# Side-chain swaps in a minibinder for 6-carboxy-5,6,7,8-tetrahydropterin synthase

Our starting design was a 66-residue minibinder that lay with its second and third helices against 6-carboxy-5,6,7,8-tetrahydropterin synthase from Actinomycetota. Every structure and binding effect you will meet here was predicted by computer, not measured.

Target sequence: MYKIGVKRRFSAAHKLEGHPGKCARLHGHTWSVQAVFSSLETDHEGMVMDFDRVEAMLDEVIGPCDHQYLNEIDPFASLPPTAENVARVFFVWITKLLADAGVPVDLDEITVWESPDSWASYDGGRREGHGVTV

Starting binder: QSIRERAFAILEGAIFLAKRNGRDKLARELEETYDDFKASDYPDDSEETRDTLAAAKIALNILLRQ

Structure prediction before any mutation:
């Protein structure tokens, strides 16, 4: 299994209602987003996927969030803009971009840093839990 | 000019524009941030001060584009 990863940043404000302290008020961060892709094989050039293409794909999902107040844009107008939910939303959006482009690689994980020291990740629900269940 | 002074100045401008643009919910949210920050004694180089400035700049940018 070959894996590649790309990390990008964006700036956004958010508010987490019902949380104590600074998270309950509108505040801003520089967010980091890492996507990890995998494939059993490389292409004829020896790549899982061109890094420029990966970066463009990340920029496409990040762009609607960059320099925005997340609580006012979909889906975060109705979904709390936690690092966990941002990771899940970006996972869904990139999965759709891969499918639409016919790219034969898997998205393994999205990791989101709200601050340099704290992260959340989403892997598509491949582990036991509340992902795709019966 | 300190980061704290910049944050207050930008928040005041953003609150003014939010009210003028009819963005009443955003104006109240910015006022809450302003009031909490004013009551606080966060150091100028703190994460809290930088996060407040970041929010102020993002909000002002949004309001200037409307």
């Amino acid at each position: 299994m070959y894996k590649i990863g790309v990390k990008r940043r964006f700036s956004a404000a958010h508010k987490l209602e019902g949380h104590p302290g600074k998270c309950a008020r509108l505040h801003g961060h520089t967010w980091s987003v890492q996507a990890v892709f995998s494939s059993l094989e490389t292409d004829h050039e020896g790549m899982v996927m061109d890094f420029d293409r990966v970066e463009a794909m990340l920029d496409e999902v990040i762009g609607p969030c960059d320099h925005q107040y997340l609580n006012e844009i979909d889906p975060f107008a109705s979904l709390p803009p936690t690092a966990e939910n941002v990771a899940r939303v970006f996972f869904v959006w990139i999965t759709k971009l891969l499918a639409d482009a016919g790219v034969p690689v898997d998205l393994d994980e999205i990791t989101v840093w709200e601050s340099p020291d704290s992260w959340a990740s989403y892997d598509g629900g491949r582990r036991e839990g509340h992902g795709v269940t019966v | 000019q300190s980061i704290r002074e910049r944050a207050f100045a930008i928040l005041e401008g953003a609150i003014f524009l939010a009210k003028r643009n009819g963005r009443d919910k955003l104006a109240r949210e910015l006022e809450e941030t302003y009031d909490d920050f004013k009551a606080s004694d966060y150091p100028d180089d703190s994460e809290e001060t930088r996060d407040t400035l970041a929010a102020a700049k993002i909000a002002l940018n949004i309001l200037l584009r409307q």

Helix 2 faced the target's Lys15, Arg25, Leu26 and Tyr69. Helix 3 ran from the target's Lys22, past His27 and Gly28, to Gln68 and Tyr69. This design was our first baseline, and swaps always refer to the binder.

## 1. D51N + A55G

Predicted binding improved greatly. In helix 3, Asn51 kept the backbone hydrogen bond to the target's Gly28 and added contact with its His27. Binder Ala55 had rested on the target's Leu26 and His27, which glycine only brushed. Losing the methyl may have let the helix settle closer, though neither swap was tested alone. The pair became the baseline.

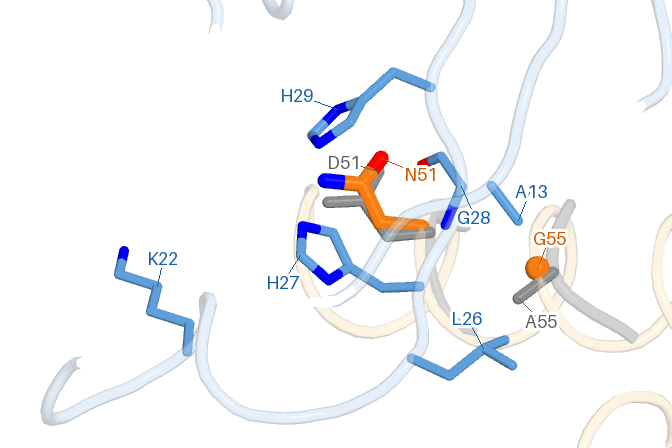
D51N + A55G near target Leu26, His27 and Gly28, with old side chains gray, new ones orange and target residues blue. The close-ups each come from a single predicted structure, whose polar contacts are dashed; the description keeps to bonds found in a majority of the models.

## 2. E32D + A54S

Here predicted binding was essentially unchanged. The shorter Asp32 traded a salt bridge with the target's Lys15 for contact with its Arg25, while Ser54 sat on the target's Gly28 as alanine had. That bridge looked dispensable, and the baseline stayed.

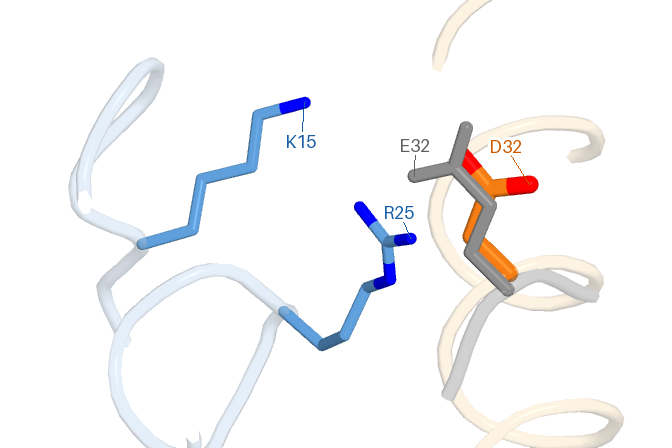
E32D beside target Lys15 and Arg25.

## 3. A54Y + I58Y

The modelled interface deteriorated sharply, leaving no reliable placement for the binder. Its Ala54 had met the target's Gly28, and its Ile58 the target's Ser11, Ala12, Ala13 and Gln68. Two aromatic rings were probably too much for this close-fitting face.

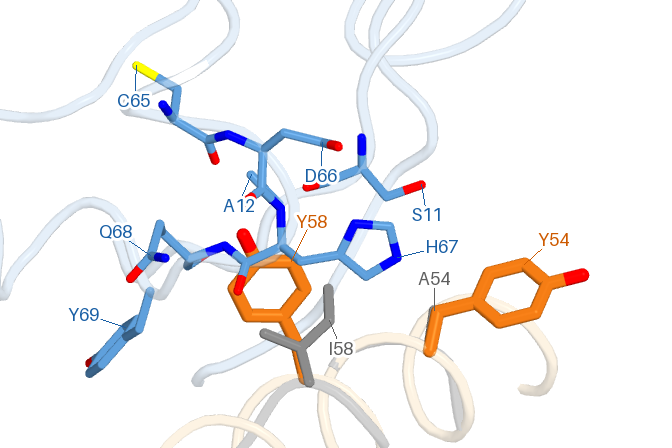
A54Y + I58Y laid onto the baseline pose, near target Ser11, Ala12 and Gln68.

## 4. E29M + E32F

This pair was computed to be very unfavorable. Binder Glu29 had formed a salt bridge with the target's Lys15 and a hydrogen bond with its Tyr69; methionine touched both but made neither bond. Phe32 also gave up a bridge to that lysine, plausibly leaving its charge unpaired.

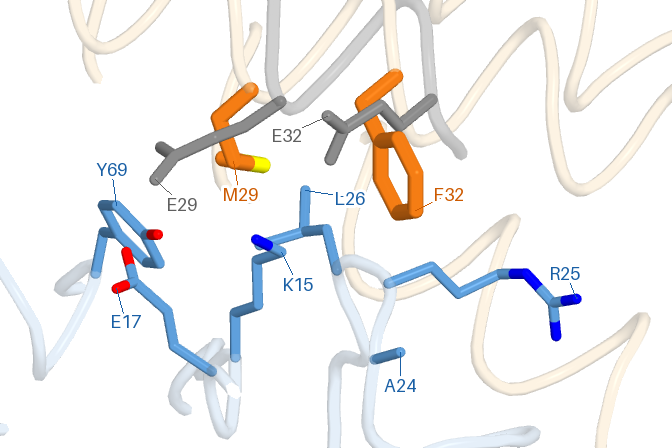
E29M + E32F near target Lys15, Arg25 and Tyr69.

## 5. L26G + E29P

Predicted binding fell steeply, and the pose became uncertain. The swaps removed two helix 2 side chains that had touched the target's Tyr69. Glycine and proline also tend to destabilize helices, so the fold itself may have suffered.

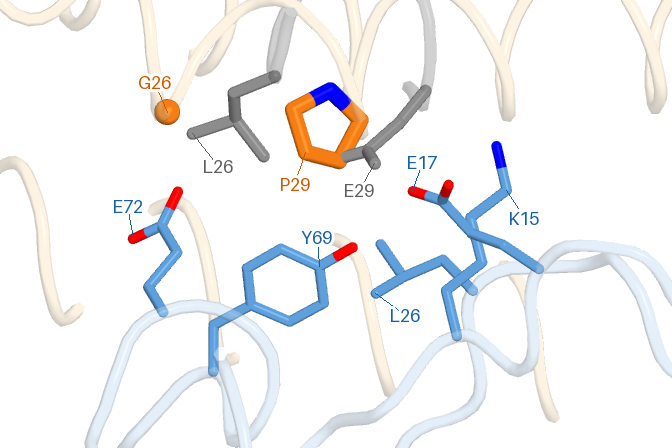
L26G + E29P near target Lys15 and Tyr69.

## 6. L26F + L30Y

These swaps were predicted to weaken binding severely, with no trustworthy pose. The binder's Leu26 had leaned on the target's Tyr69, and its Leu30 on the target's own Leu26. Rings may have crowded a patch that leucines fitted.

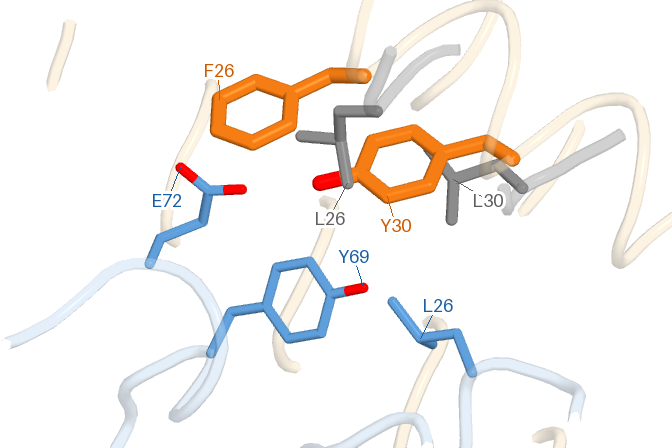
L26F + L30Y near target Leu26 and Tyr69.

## 7. K25F + G55K

Predicted binding was greatly reduced, and the binder could not be placed with confidence. Its Lys25 had only grazed the target's Glu17, but its Gly55 lay close to the target's Ala13 and Leu26 through Gly28. I suspect lysine found no room there.

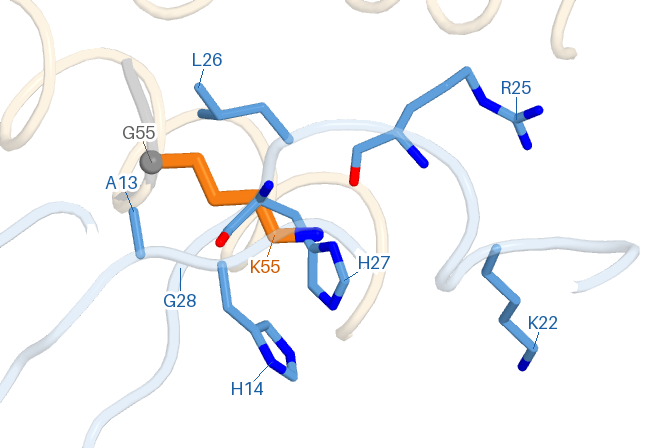
G55K laid onto the baseline pose, near target Ala13, Leu26, His27 and Gly28.

## 8. E47A + I62F

The modelled interface deteriorated badly. Binder position 47 lost only a faint contact with the target's Ser115 and Pro116. Phe62 kept the target's Tyr69 but left its Gln68 for Glu72, and binder Glu29 lost its salt bridge. The larger ring may have disturbed its neighbors.

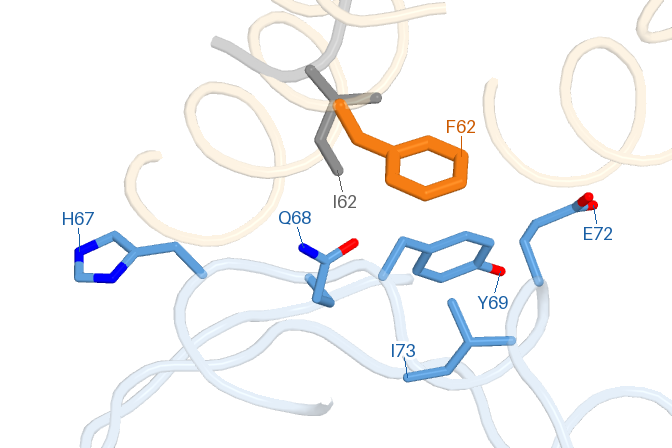
I62F among target Gln68, Tyr69 and Glu72.

## 9. K25D + N51L

Predicted binding was reduced. Binder Asp25 had no lasting target contact, while Leu51 kept the backbone bond and also reached the target's His29. Elsewhere, binder Glu29 lost its hydrogen bond, and binder Leu30 and Ile58 lost some packing, which may have outweighed the new contacts.

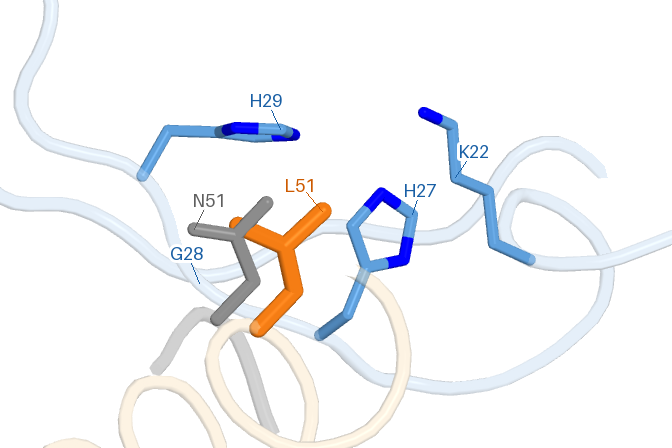
N51L beside target His27, Gly28 and His29.

## 10. T33I + E47K

The pair was computed to be strongly unfavorable, and no dependable pose emerged. Binder Thr33 had hydrogen-bonded to the backbone of the target's Leu26, which isoleucine's bulkier, nonpolar side chain cannot do. Lys47 reversed a charge at the edge, so the cause remained ambiguous.

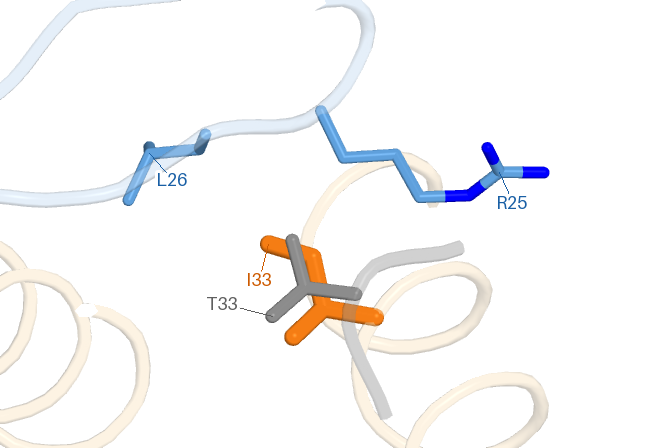
T33I near target Arg25 and Leu26.

## 11. E29A + R65W

Predicted binding dropped a long way. Binder Ala29 could not bond to the target's Lys15 or Tyr69, while Trp65 pressed on the target's His67, which arginine had only skimmed. The binder shifted, and its Asn51 and Ala54 came away from the target's Gly28.

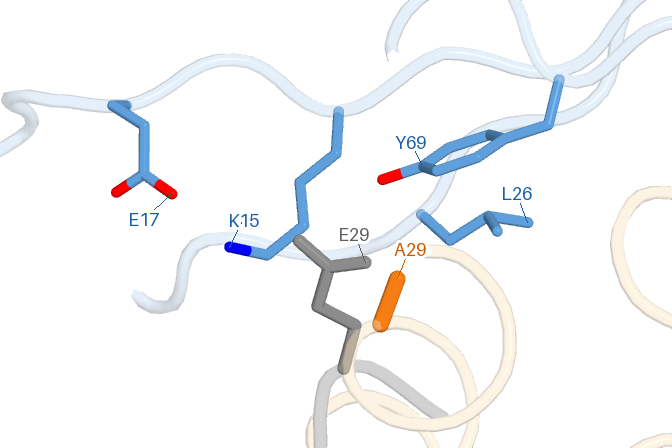
E29A near target Lys15 and Tyr69.

## 12. N51D + A54L

The modelled interface improved. Position 51 returned to aspartate with the same contacts, while Leu54 extended beyond the target's Gly28 to its His29. That extra nonpolar contact was a plausible reason, though the swaps came together. Binder Glu32 lost its bridge to the target's Lys15. This design became the baseline.

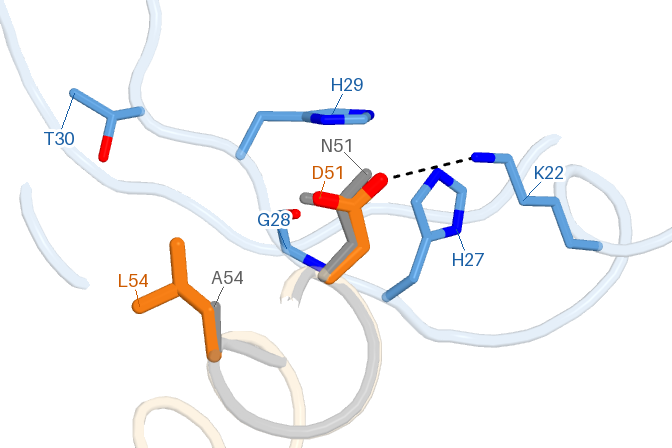
N51D + A54L beside target His27, Gly28 and His29.

## 13. E29L + L30Y

These swaps were predicted to weaken binding greatly. Binder Leu29 touched the target's Lys15 and Tyr69 without glutamate's polar bonds, and Tyr30 stayed on the target's Leu26. The binder's Leu26 lost its packing and its Thr33 a hydrogen bond; a restored Glu32 bridge did not compensate.

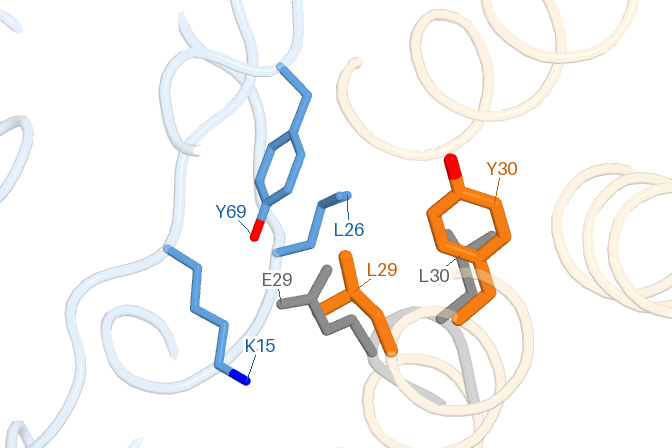
E29L + L30Y near target Lys15, Leu26 and Tyr69.

## 14. E32G + T33D

Predicted binding was much reduced. Binder Gly32 let go of the target's Arg25, although Asp33 touched it and kept the hydrogen bond to the target's Leu26 backbone. Binder Glu29 and Leu30 lost packing, perhaps because glycine loosened helix 2.

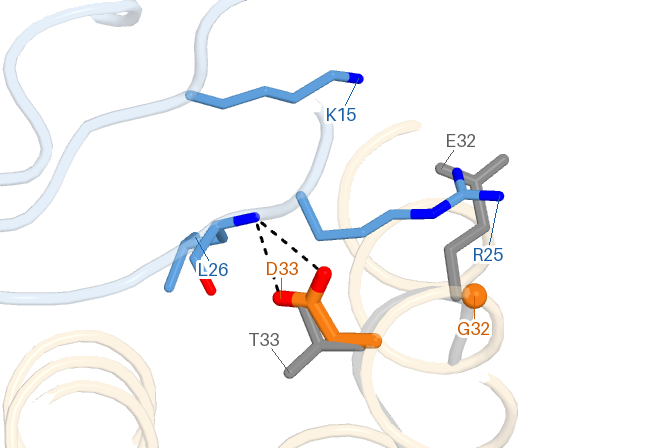
E32G + T33D near target Arg25 and Leu26.

## 15. L26V + T33A

The modelled interface deteriorated. The binder's shorter Val26 no longer reached the target's Tyr69, and its Ala33 lacked the hydroxyl that had bonded to the target's backbone. Either loss could have been responsible.

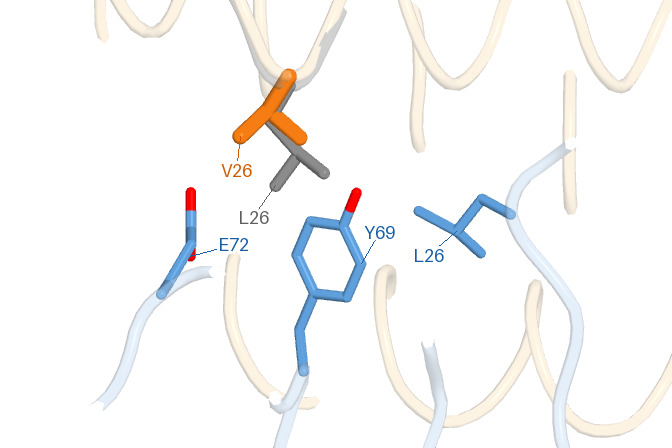
L26V near target Tyr69 and Glu72.

## 16. E47K + I62T

This pair was computed to be unfavorable. Binder Lys47 remained peripheral, while the smaller, polar Thr62 only skimmed the target's Gln68 and Tyr69, where isoleucine had nestled. That lost packing was the likelier cause.

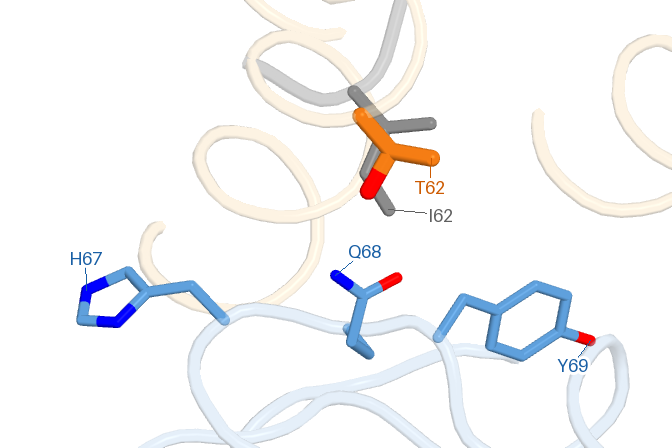
I62T beside target His67, Gln68 and Tyr69.

## 17. E29R + D36A

Predicted binding weakened sharply. Binder Arg29 gained a salt bridge with the target's Glu17, but put positive charge beside its Lys15 and lost its Tyr69. Binder Ala36 still touched the target's Arg25, so suspicion fell on the charge reversal.

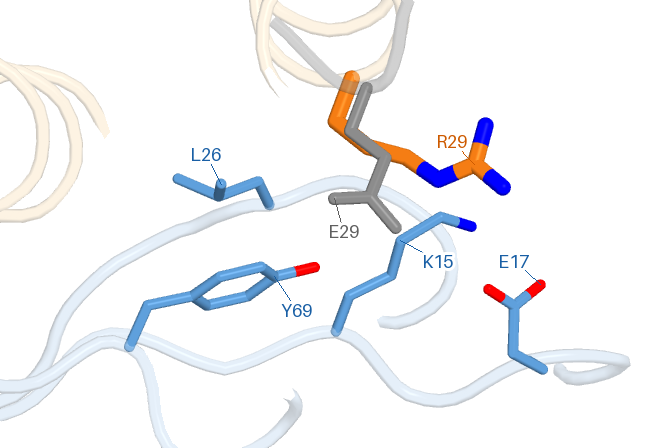
E29R among target Lys15, Glu17 and Tyr69.

## 18. T33A + E48D

Predicted binding held about level, and the baseline stayed. Binder Ala33 again lost the hydrogen bond, while Asp48 added a salt bridge to the target's Lys22. Unless these effects cancelled, the hydroxyl mattered little, pointing to L26V as the trouble in design 15.

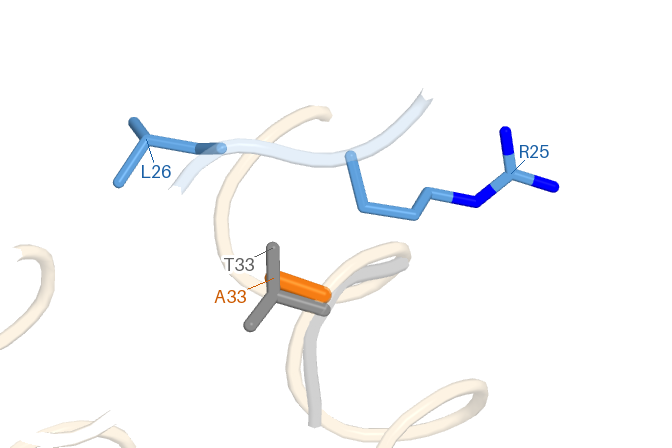
T33A near target Arg25 and Leu26.

## 19. E29F + L30V

The modelled interface deteriorated severely, and no convincing pose remained. Binder Phe29 could not supply glutamate's bonds to the target's Lys15 and Tyr69, and Val30 offered less reach toward the target's Leu26.

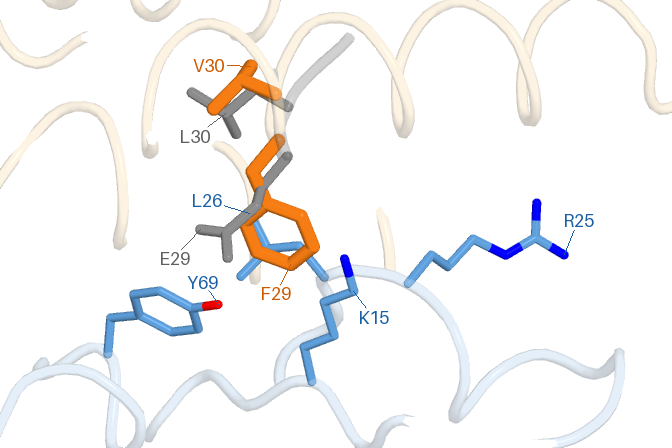
E29F + L30V near target Lys15, Leu26 and Tyr69.

## What this target wants

Design 12 was the best overall, with a confidently modelled interface and far better predicted binding than the start. Because position 51 reverted, its net change was just A54L + A55G.

Final binder: QSIRERAFAILEGAIFLAKRNGRDKLARELEETYDDFKASDYPDDSEETRDTLLGAKIALNILLRQ

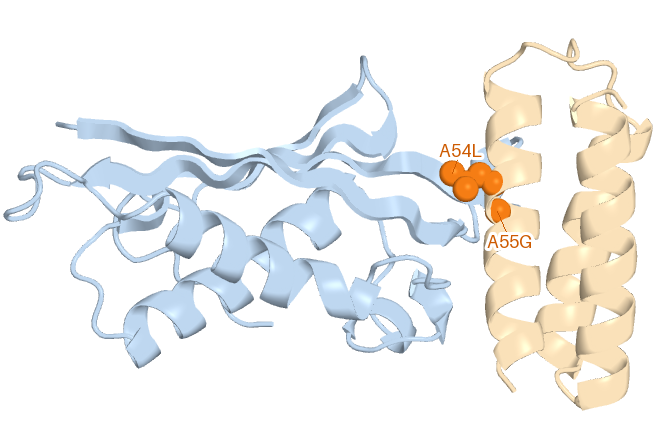
The final complex, with the target pale blue, the binder pale orange and the changed side chains as orange spheres.

On helix 3, the predictions favored glycine at 55, close against the target's Leu26 to Gly28, and leucine at 54, reaching its His29. Aspartate or asparagine served at 51, whose hydrogen bond came from the backbone. Isoleucines at 58 and 62 suited the target surface running from Ala12 to Gln68 and Tyr69.

On helix 2, they favored glutamate at 29, bonded to the target's Lys15 and Tyr69. Every design that replaced it fared far worse, though always with a second swap. Leucines at 26 and 30 covered the target's Tyr69 and Leu26, respectively, while binder positions 32, 33 and 48 tolerated some modest changes.

The predictions argued against aromatic rings at these snug positions, a long side chain at 55, shorter ones at 26 or 62, and glycine or proline in helix 2. They favored a close, mostly aliphatic fit with a well-placed negative charge beside the target's Lys15.